Antibody variants against a bacterial ABM domain-containing protein

The target is a bacterial ABM domain-containing protein: MTVSIIIKRIVKDDTMAAQLAPFIVQLRSRAAAQPGFLSSQTFSCLDCEGEYLVISNWHTLEDWNRWMNSDERMVIQKNVDELLGDKTHYRYYEPVVGGISPRFQK

The starting binder is an antibody Fv: VH: QVQLVESGGGVVRPGRSLRLSCAASGFTKSNVESNWVRQAPGKGLEWVAYIGYDGSEKYYRDSVKGRFTISRDDSKNTLYLQMNSLRTEDTAVYYCARPDYDFDESTGKSTTSIVWGLGTTVTVSS VL: DIVMTQSPLSLSVTPGEPASISCRSSQSFPNPNGVALVDWYLQKPGHSPQLLIYLNLFRASGVPDRFSGSGSGTEYTLKISRVEAEDVGVYYCMQLNAYTWTFGQGTKLEIK

Predicted complex (target, then binder):
Amino acid sequence: MTVSIIIKRIVKDDTMAAQLAPFIVQLRSRAAAQPGFLSSQTFSCLDCEGEYLVISNWHTLEDWNRWMNSDERMVIQKNVDELLGDKTHYRYYEPVVGGISPRFQK
Amino acid sequence: QVQLVESGGGVVRPGRSLRLSCAASGFTKSNVESNWVRQAPGKGLEWVAYIGYDGSEKYYRDSVKGRFTISRDDSKNTLYLQMNSLRTEDTAVYYCARPDYDFDESTGKSTTSIVWGLGTTVTVSS
Amino acid sequence: DIVMTQSPLSLSVTPGEPASISCRSSQSFPNPNGVALVDWYLQKPGHSPQLLIYLNLFRASGVPDRFSGSGSGTEYTLKISRVEAEDVGVYYCMQLNAYTWTFGQGTKLEIK
């Protein structure tokens, strides 16, 4: 089942943005070459300055986890986290056919 | 056996145009980032242009901005470089380059390789 | 613009001996564990370039373990622990700055 990974980053100023950009591009470019990668898009928040949202779509959660745990990703991500001053947090979503599925059954 | 083959080079006068092509074969994934790099006779390597995996992002070295256009057609596994308003300083061998991914399931490790084409020669002289 | 400056520009080495090539960037890059956006290429005579080292530290597929990269900040080094005849050619460092690539001017390695 396809999955969407949501990543939010808070970028404090233009200096931080300039330092982050090369590493973020490397992460995106390397992810795009991985088996199971479907697409990725970065959004800037229109009503909150400095917030960026990444939506990364993958064929399976296993494909994402393989990328997530790769040595190449981890070393680049460590630089990103250090520049941000915080650990990157990931949220995992799957598509819901026909809208919201009831999960609160007896 | 992965392969990249450039074509479309030639001898032209300044101000003219050429279109370079880079045909890819043997790759399992076609929609990856790609680059053009050039090498003037007897000189070093010089990056020219980048296109993203889906074609939405394109970047150029300053000296070619507004004159060169990178593009891709994934249905033909082909990368292009449209070169307009050519100058003598554009004389070079032009290479295309892209990643090739190798994943070893037994170790869980991935490695990156960059595959380069054989090059096509562009000569701009009056 | 970022400039990558290689040293030396030419190197003549006896087979079996070590070699070292330096690359200086005009800008400092954060690399808390030795990982940097610096790659190394070899262009053998009559051939297209081939990737040797990426992210400063990783060997590309098929590259022998006698090749290693190191460095931080503005100074990066490629080392060859024992030079072989097949290692002749021109070595380039390259900095990745977001989508752009900047090559050093190259170091020609020859066998004595």

The site is mostly helical. The heavy chain, HC, sits around target R28, A32 and A33, while the light chain, LC, covers target P22 to Q26 and the helix from D71 to L83. Antibody residues carry HC or LC, unprefixed residues belong to the target, and numbering is sequential along each chain. Nothing here is measured experimentally; structures and binding effects alike are computational predictions. Each variant is built on and compared with the best so far, the working design.

We begin with LC N97G in CDR-L3, which is computed to be favorable. Asparagine and glycine both only graze P22, so local contacts do not explain the gain. The additions are in CDR-H3, where HC F103 meets S70, HC E105 meets R66 and the HC S110 backbone hydrogen-bonds to D71. Glycine may let the antibody settle differently. This becomes the working design.

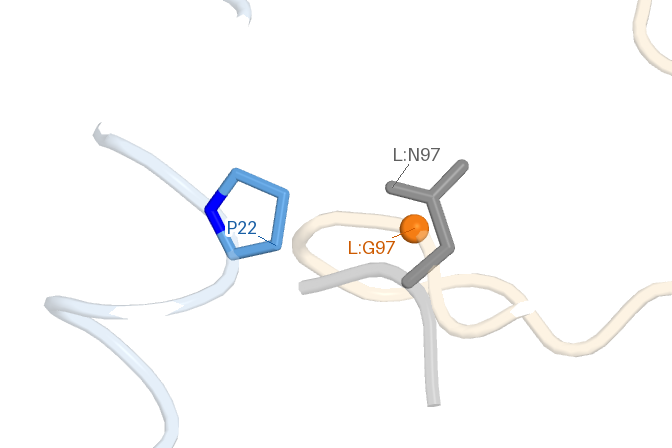
LC N97G beside target P22, with the old side chain gray, the new one orange and the target blue. Only one of the repeated predictions is pictured each time, with dashes for its possible hydrogen bonds; the text follows the consensus of the predictions, so the two can differ.

With HC Y101S in CDR-H3, predicted affinity holds about level. The tyrosine lies against S29, R30 and A33, whereas serine only brushes A33, Q34 and P35. New contacts from HC K29 and HC Y53 may offset the missing ring. The edit is not kept.

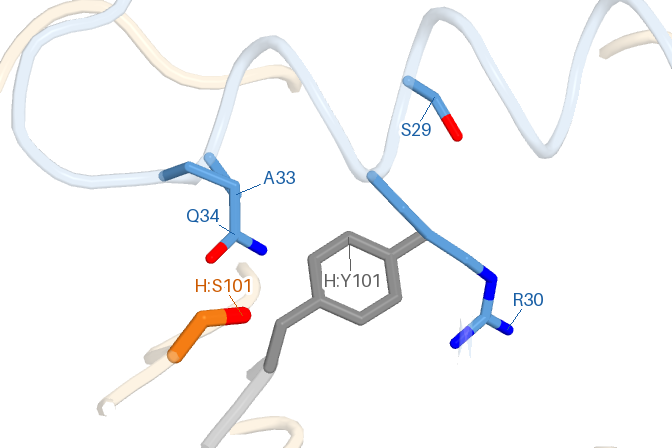
HC Y101S with target S29, R30, A33 and Q34.

Next is LC N33H/G97W, and predicted affinity falls. Histidine turns a glancing approach into contact with K78 and a hydrogen bond to E82, and tryptophan rests on P22. However, the CDR-H3 contacts that arrived with the glycine disappear. Added bulk may shift the antibody, though neither edit can be singled out. Both are dropped.

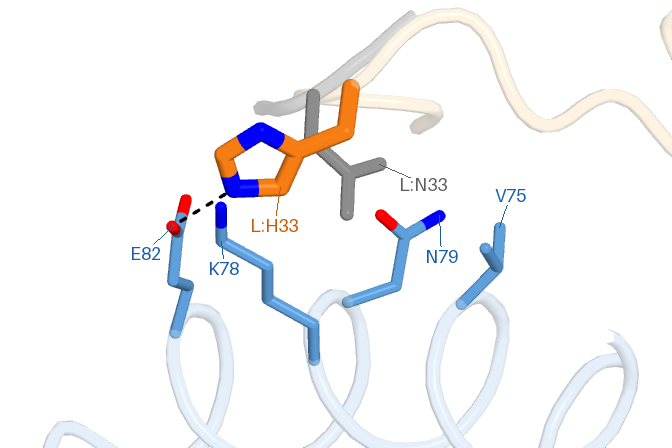
LC N33H with target V75, K78, N79 and E82.

LC P32Q in CDR-L1 is computed to be roughly neutral. Glutamine keeps proline's contacts with N79 and E82, reaches K78 and adds a backbone hydrogen bond to N79. Losing proline's rigidity may cancel those gains. The working design stays as it is.

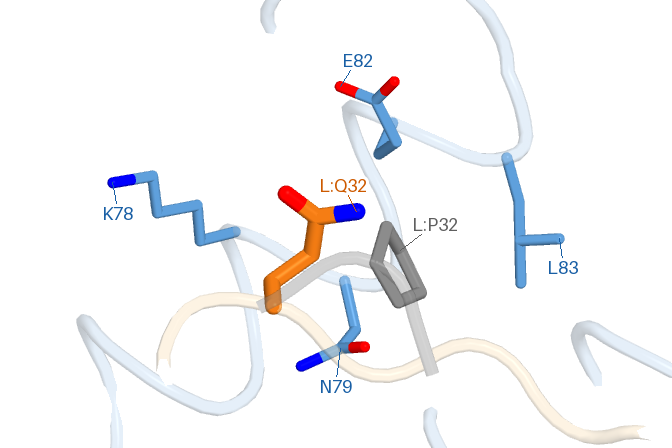
LC P32Q near target K78, N79, E82 and L83.

For LC L37T, predicted affinity hardly moves. Leucine and threonine both sit against P22 and F23, suggesting that a smaller, more polar side chain can cover this patch. Leucine stays.

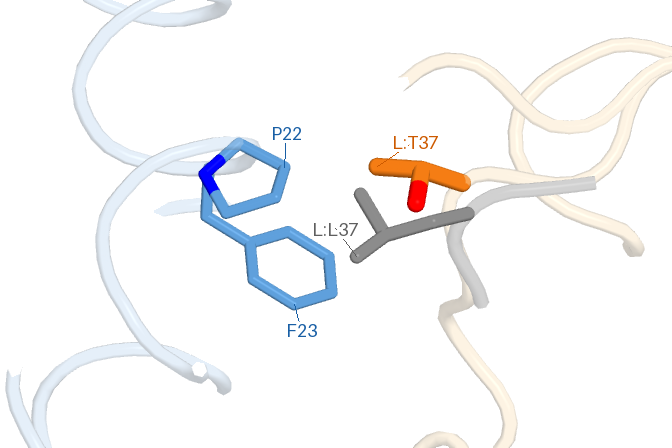
LC L37T beside target P22 and F23.

The pair HC E33Y/LC N33L also leaves predicted affinity about the same. Tyrosine trades glutamate's hydrogen bond to S29 for simple contact, while leucine settles against K78 and N79 and bonds to N79 through its backbone. Several CDR-H3 contacts are lost, perhaps balancing the gains. Neither edit goes forward.

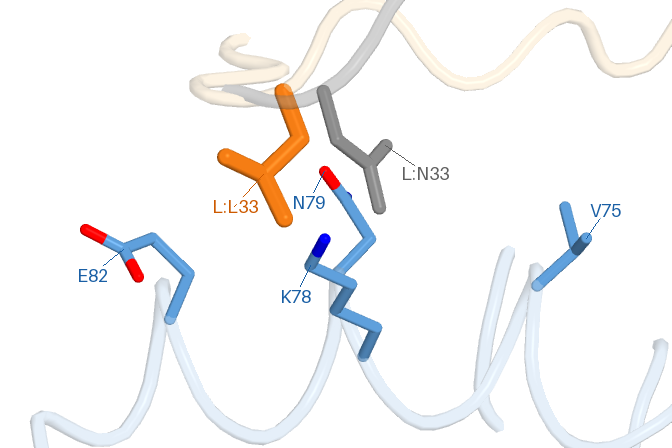
LC N33L with target V75, K78, N79 and E82.

HC S110R in CDR-H3 is computed to be unfavorable. Serine hydrogen-bonds to D71 through both side chain and backbone and touches E72. Arginine might seem a natural partner for these acids, but it bonds to Q34 instead, and HC F103 loses R66 and S70. The long side chain probably does not fit where serine sits, and we keep serine.

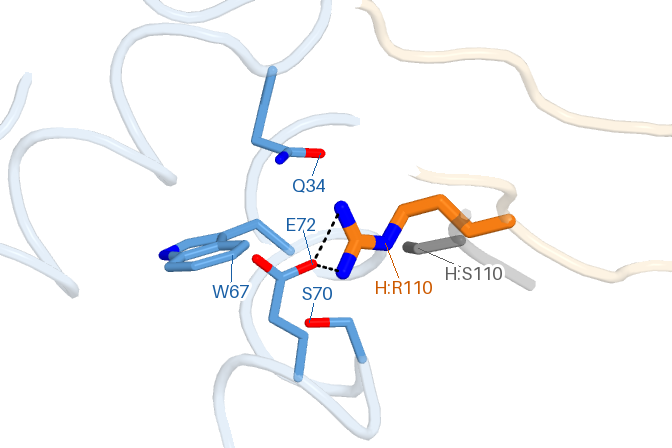
HC S110R, with the old binder overlaid on the new pose, near target Q34, W67, S70 and E72.

With HC Y101A/LC G34V, predicted affinity rises. Alanine keeps contact with A33 and exchanges S29 and R30 for Q34. In CDR-L1, where glycine has no lasting contact, valine nestles against F23, N79 and L83. Covering that largely hydrophobic patch is a plausible source of the gain, although the edits are not tested separately. Both enter the working design.

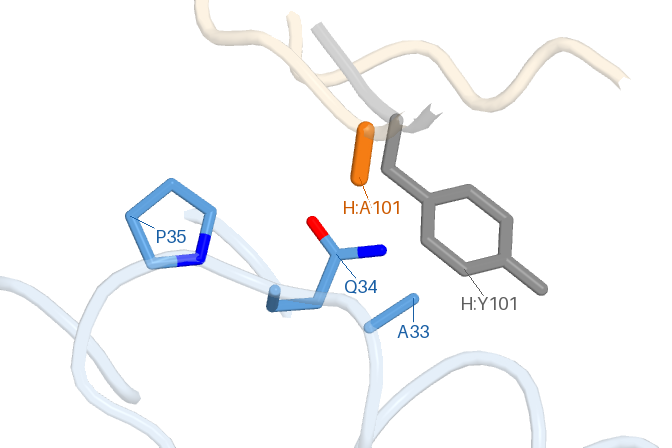
HC Y101A, with the old binder overlaid on the new pose, near target A33, Q34 and P35.

HC Y53S/T112L is computed to be unfavorable. The CDR-H2 tyrosine lies against A32 and F37 and hydrogen-bonds to the S40 backbone; serine scarcely reaches A32. In CDR-H3, leucine touches R30 but gives up threonine's hydrogen bonds to Q34 and E72. Either loss could matter, and the variant is set aside.

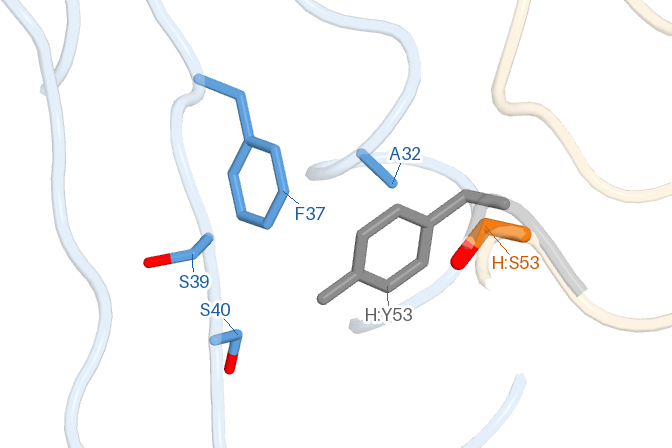
HC Y53S with target A32, F37, S39 and S40.

HC E57D/LC L96R makes little difference to predicted affinity. The shorter aspartate preserves the salt bridge to R28. Arginine keeps leucine's contact with Q26 and adds a hydrogen bond to S29, which may only repay the cost of bringing a charge into the interface. The working design is unchanged.

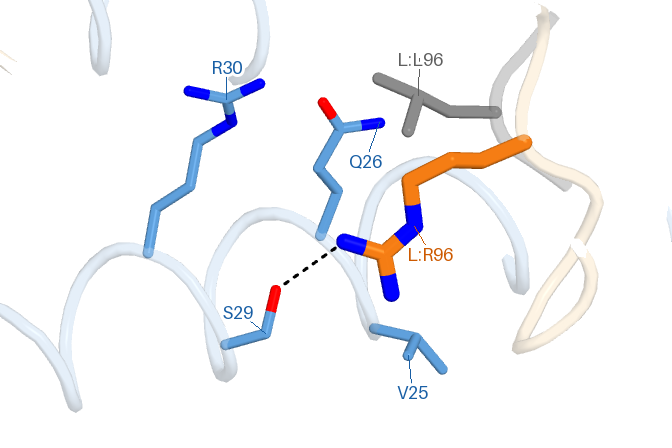
LC L96R near target V25, Q26, S29 and R30.

For HC S110Y/LC F29V, the computed effect is close to neutral. Tyrosine replaces serine's hydrogen bond, now to Q34, with contact on R66. Valine loses phenylalanine's hold on Q19 and F23, and LC N31 stops bonding to E82, but LC P30 gains L83 and LC V34 gains E82. These exchanges appear to even out, and neither edit is retained.

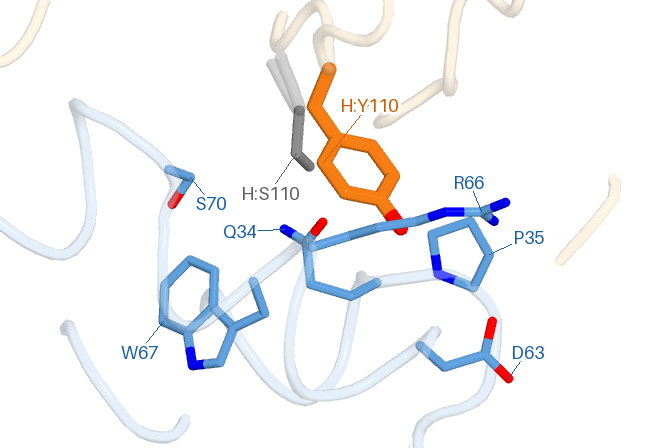
HC S110Y among target Q34, P35, D63, R66, W67 and S70.

Predicted affinity is likewise steady with HC T112F/LC N33K. Phenylalanine gives up threonine's hydrogen bonds to Q34 and E72 but lies against R30 and E72. Lysine still touches E82, without asparagine's hydrogen bond and without forming a salt bridge. The ring's broad surface may compensate for the lost polar contacts. We carry neither forward.

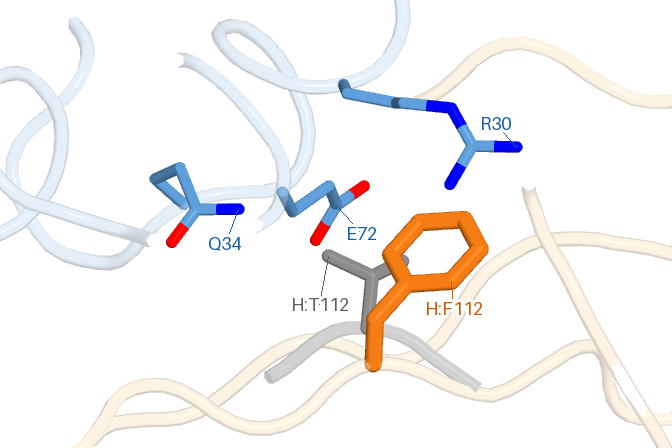
HC T112F with target R30, Q34 and E72.

Now take HC A101Y/E105D: predicted affinity rises. The restored tyrosine covers R30 and A33, where alanine meets A33 and Q34. Aspartate loses glutamate's salt bridge to R66 and finds no stable partner. Meanwhile HC T112 gains a hydrogen bond to R30, and LC Y54 gains one to E72. A better fit around these target residues may outweigh the lost bridge, but the credit belongs to the pair. This is the new working design.

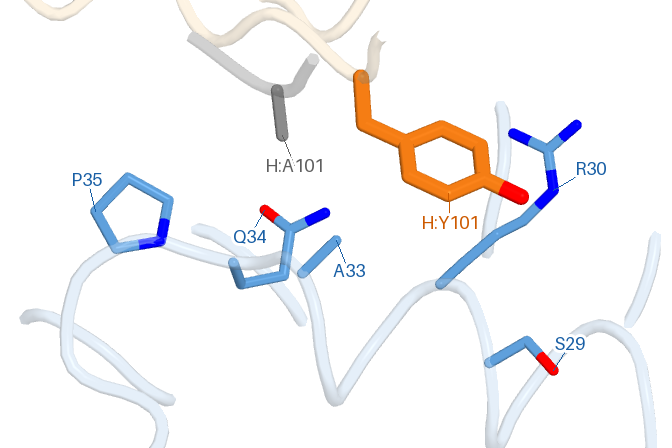
HC A101Y with target S29, R30, A33, Q34 and P35.

LC L37T returns on this background and is again computed to be about neutral. Leucine now touches F23, Q26 and I76; threonine keeps only Q26 but hydrogen-bonds to it. A polar contact seems to substitute for hydrophobic coverage. Leucine remains.

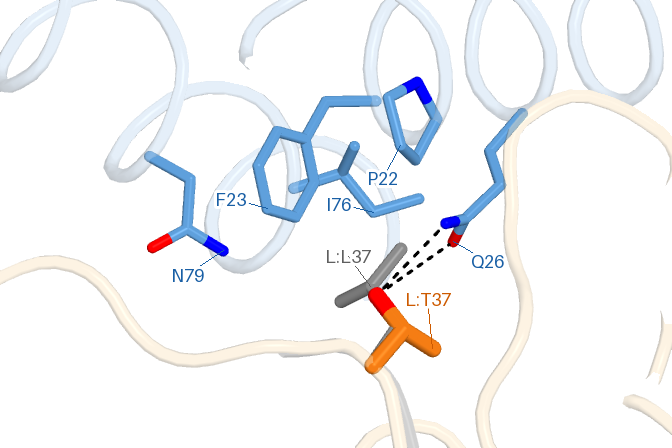
LC L37T among target P22, F23, Q26, I76 and N79.

With LC F58V/Y99L, predicted affinity falls sharply. The CDR-L2 phenylalanine spans D71, E72 and V75, and valine holds none of them. In CDR-L3, leucine keeps tyrosine's contact with V25 and adds A21 and P22. HC T112 also loses hydrogen bonds to R30 and, through its backbone, E72. The missing phenylalanine looks the likelier cause, though the pair cannot prove it. Both edits are discarded.

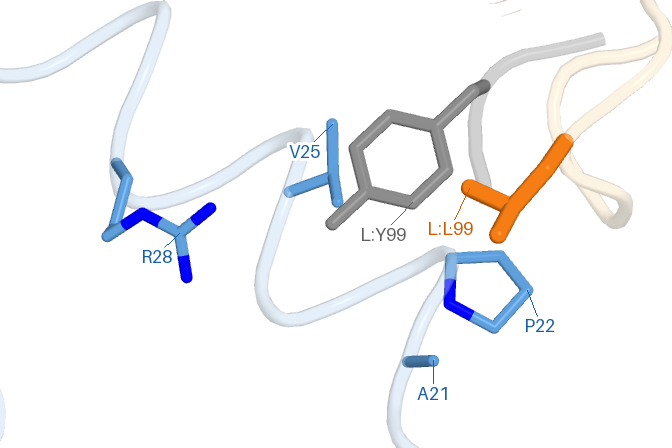
LC Y99L near target A21, P22, V25 and R28.

HC F103D leaves predicted affinity essentially where it is. Phenylalanine rests against P35 and R66, while aspartate makes no persistent contact, even with that arginine. This suggests the ring contributes little overall. The edit is not adopted.

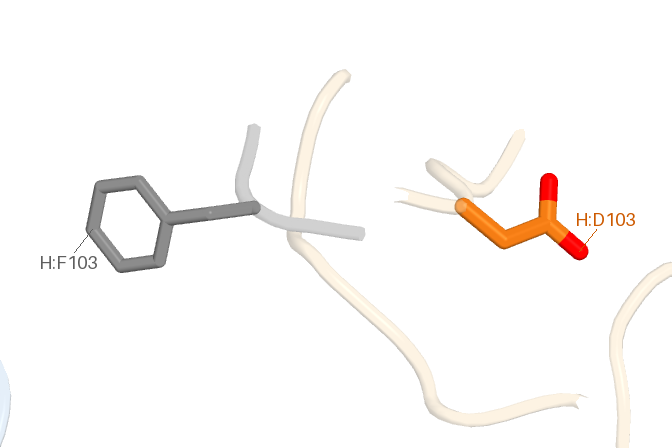
HC F103D, with the old binder overlaid on the new pose and no target residue near enough to draw.

The best design overall carries HC E105D/LC G34V/LC N97G, with HC Y101 back as it began. Its predicted binding is far better than that of the start, and its interface is modelled with confidence.

Its sequence is: VH: QVQLVESGGGVVRPGRSLRLSCAASGFTKSNVESNWVRQAPGKGLEWVAYIGYDGSEKYYRDSVKGRFTISRDDSKNTLYLQMNSLRTEDTAVYYCARPDYDFDDSTGKSTTSIVWGLGTTVTVSS VL: DIVMTQSPLSLSVTPGEPASISCRSSQSFPNPNVVALVDWYLQKPGHSPQLLIYLNLFRASGVPDRFSGSGSGTEYTLKISRVEAEDVGVYYCMQLGAYTWTFGQGTKLEIK

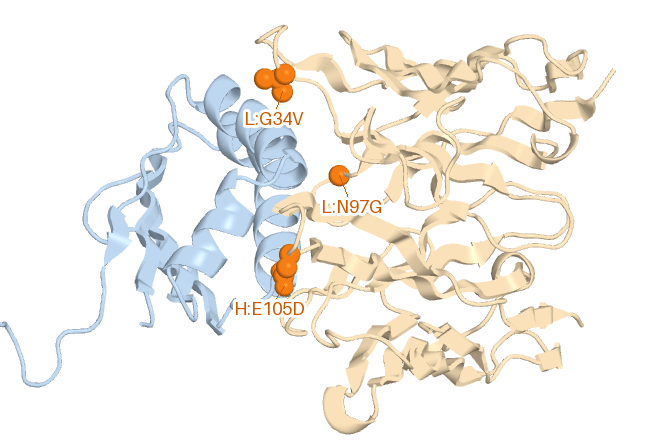
The whole final complex, with the target pale blue, the binder pale orange and side chains that differ from the start as orange spheres.

So what does this target want from a binder? On the light chain, the predictions favor a compact hydrophobic residue, LC V34, against F23, N79 and L83, and a minimal one, LC G97, near P22. They favor keeping the aromatic pair of LC F58, across D71, E72 and V75, and LC Y99, on V25. Hydrogen bonds from LC N31 to E82 and LC Y54 to E72 accompany this surface.

On the heavy chain, the favored arrangement sets HC Y53 on A32 and HC Y101 on R30 and A33, although serine is tolerated at the latter position in an earlier background. Either acid at HC 57 pairs with R28. HC T112 hydrogen-bonds to R30 and E72, with phenylalanine a tolerated alternative in one pairing. HC 103 and LC 37 appear permissive, and a salt bridge to R66 seems dispensable.

The predictions argue against arginine at HC 110, against enlarging LC 33 and LC 97 together, against HC Y53S/T112L, and most strongly against removing the rings of LC F58 and LC Y99 together. Much of this evidence comes from paired edits, so it supports combinations more firmly than single residues. Across the series, an extra hydrogen bond at the edited position is no guarantee of higher predicted affinity; the fit of the whole interface seems to count for more.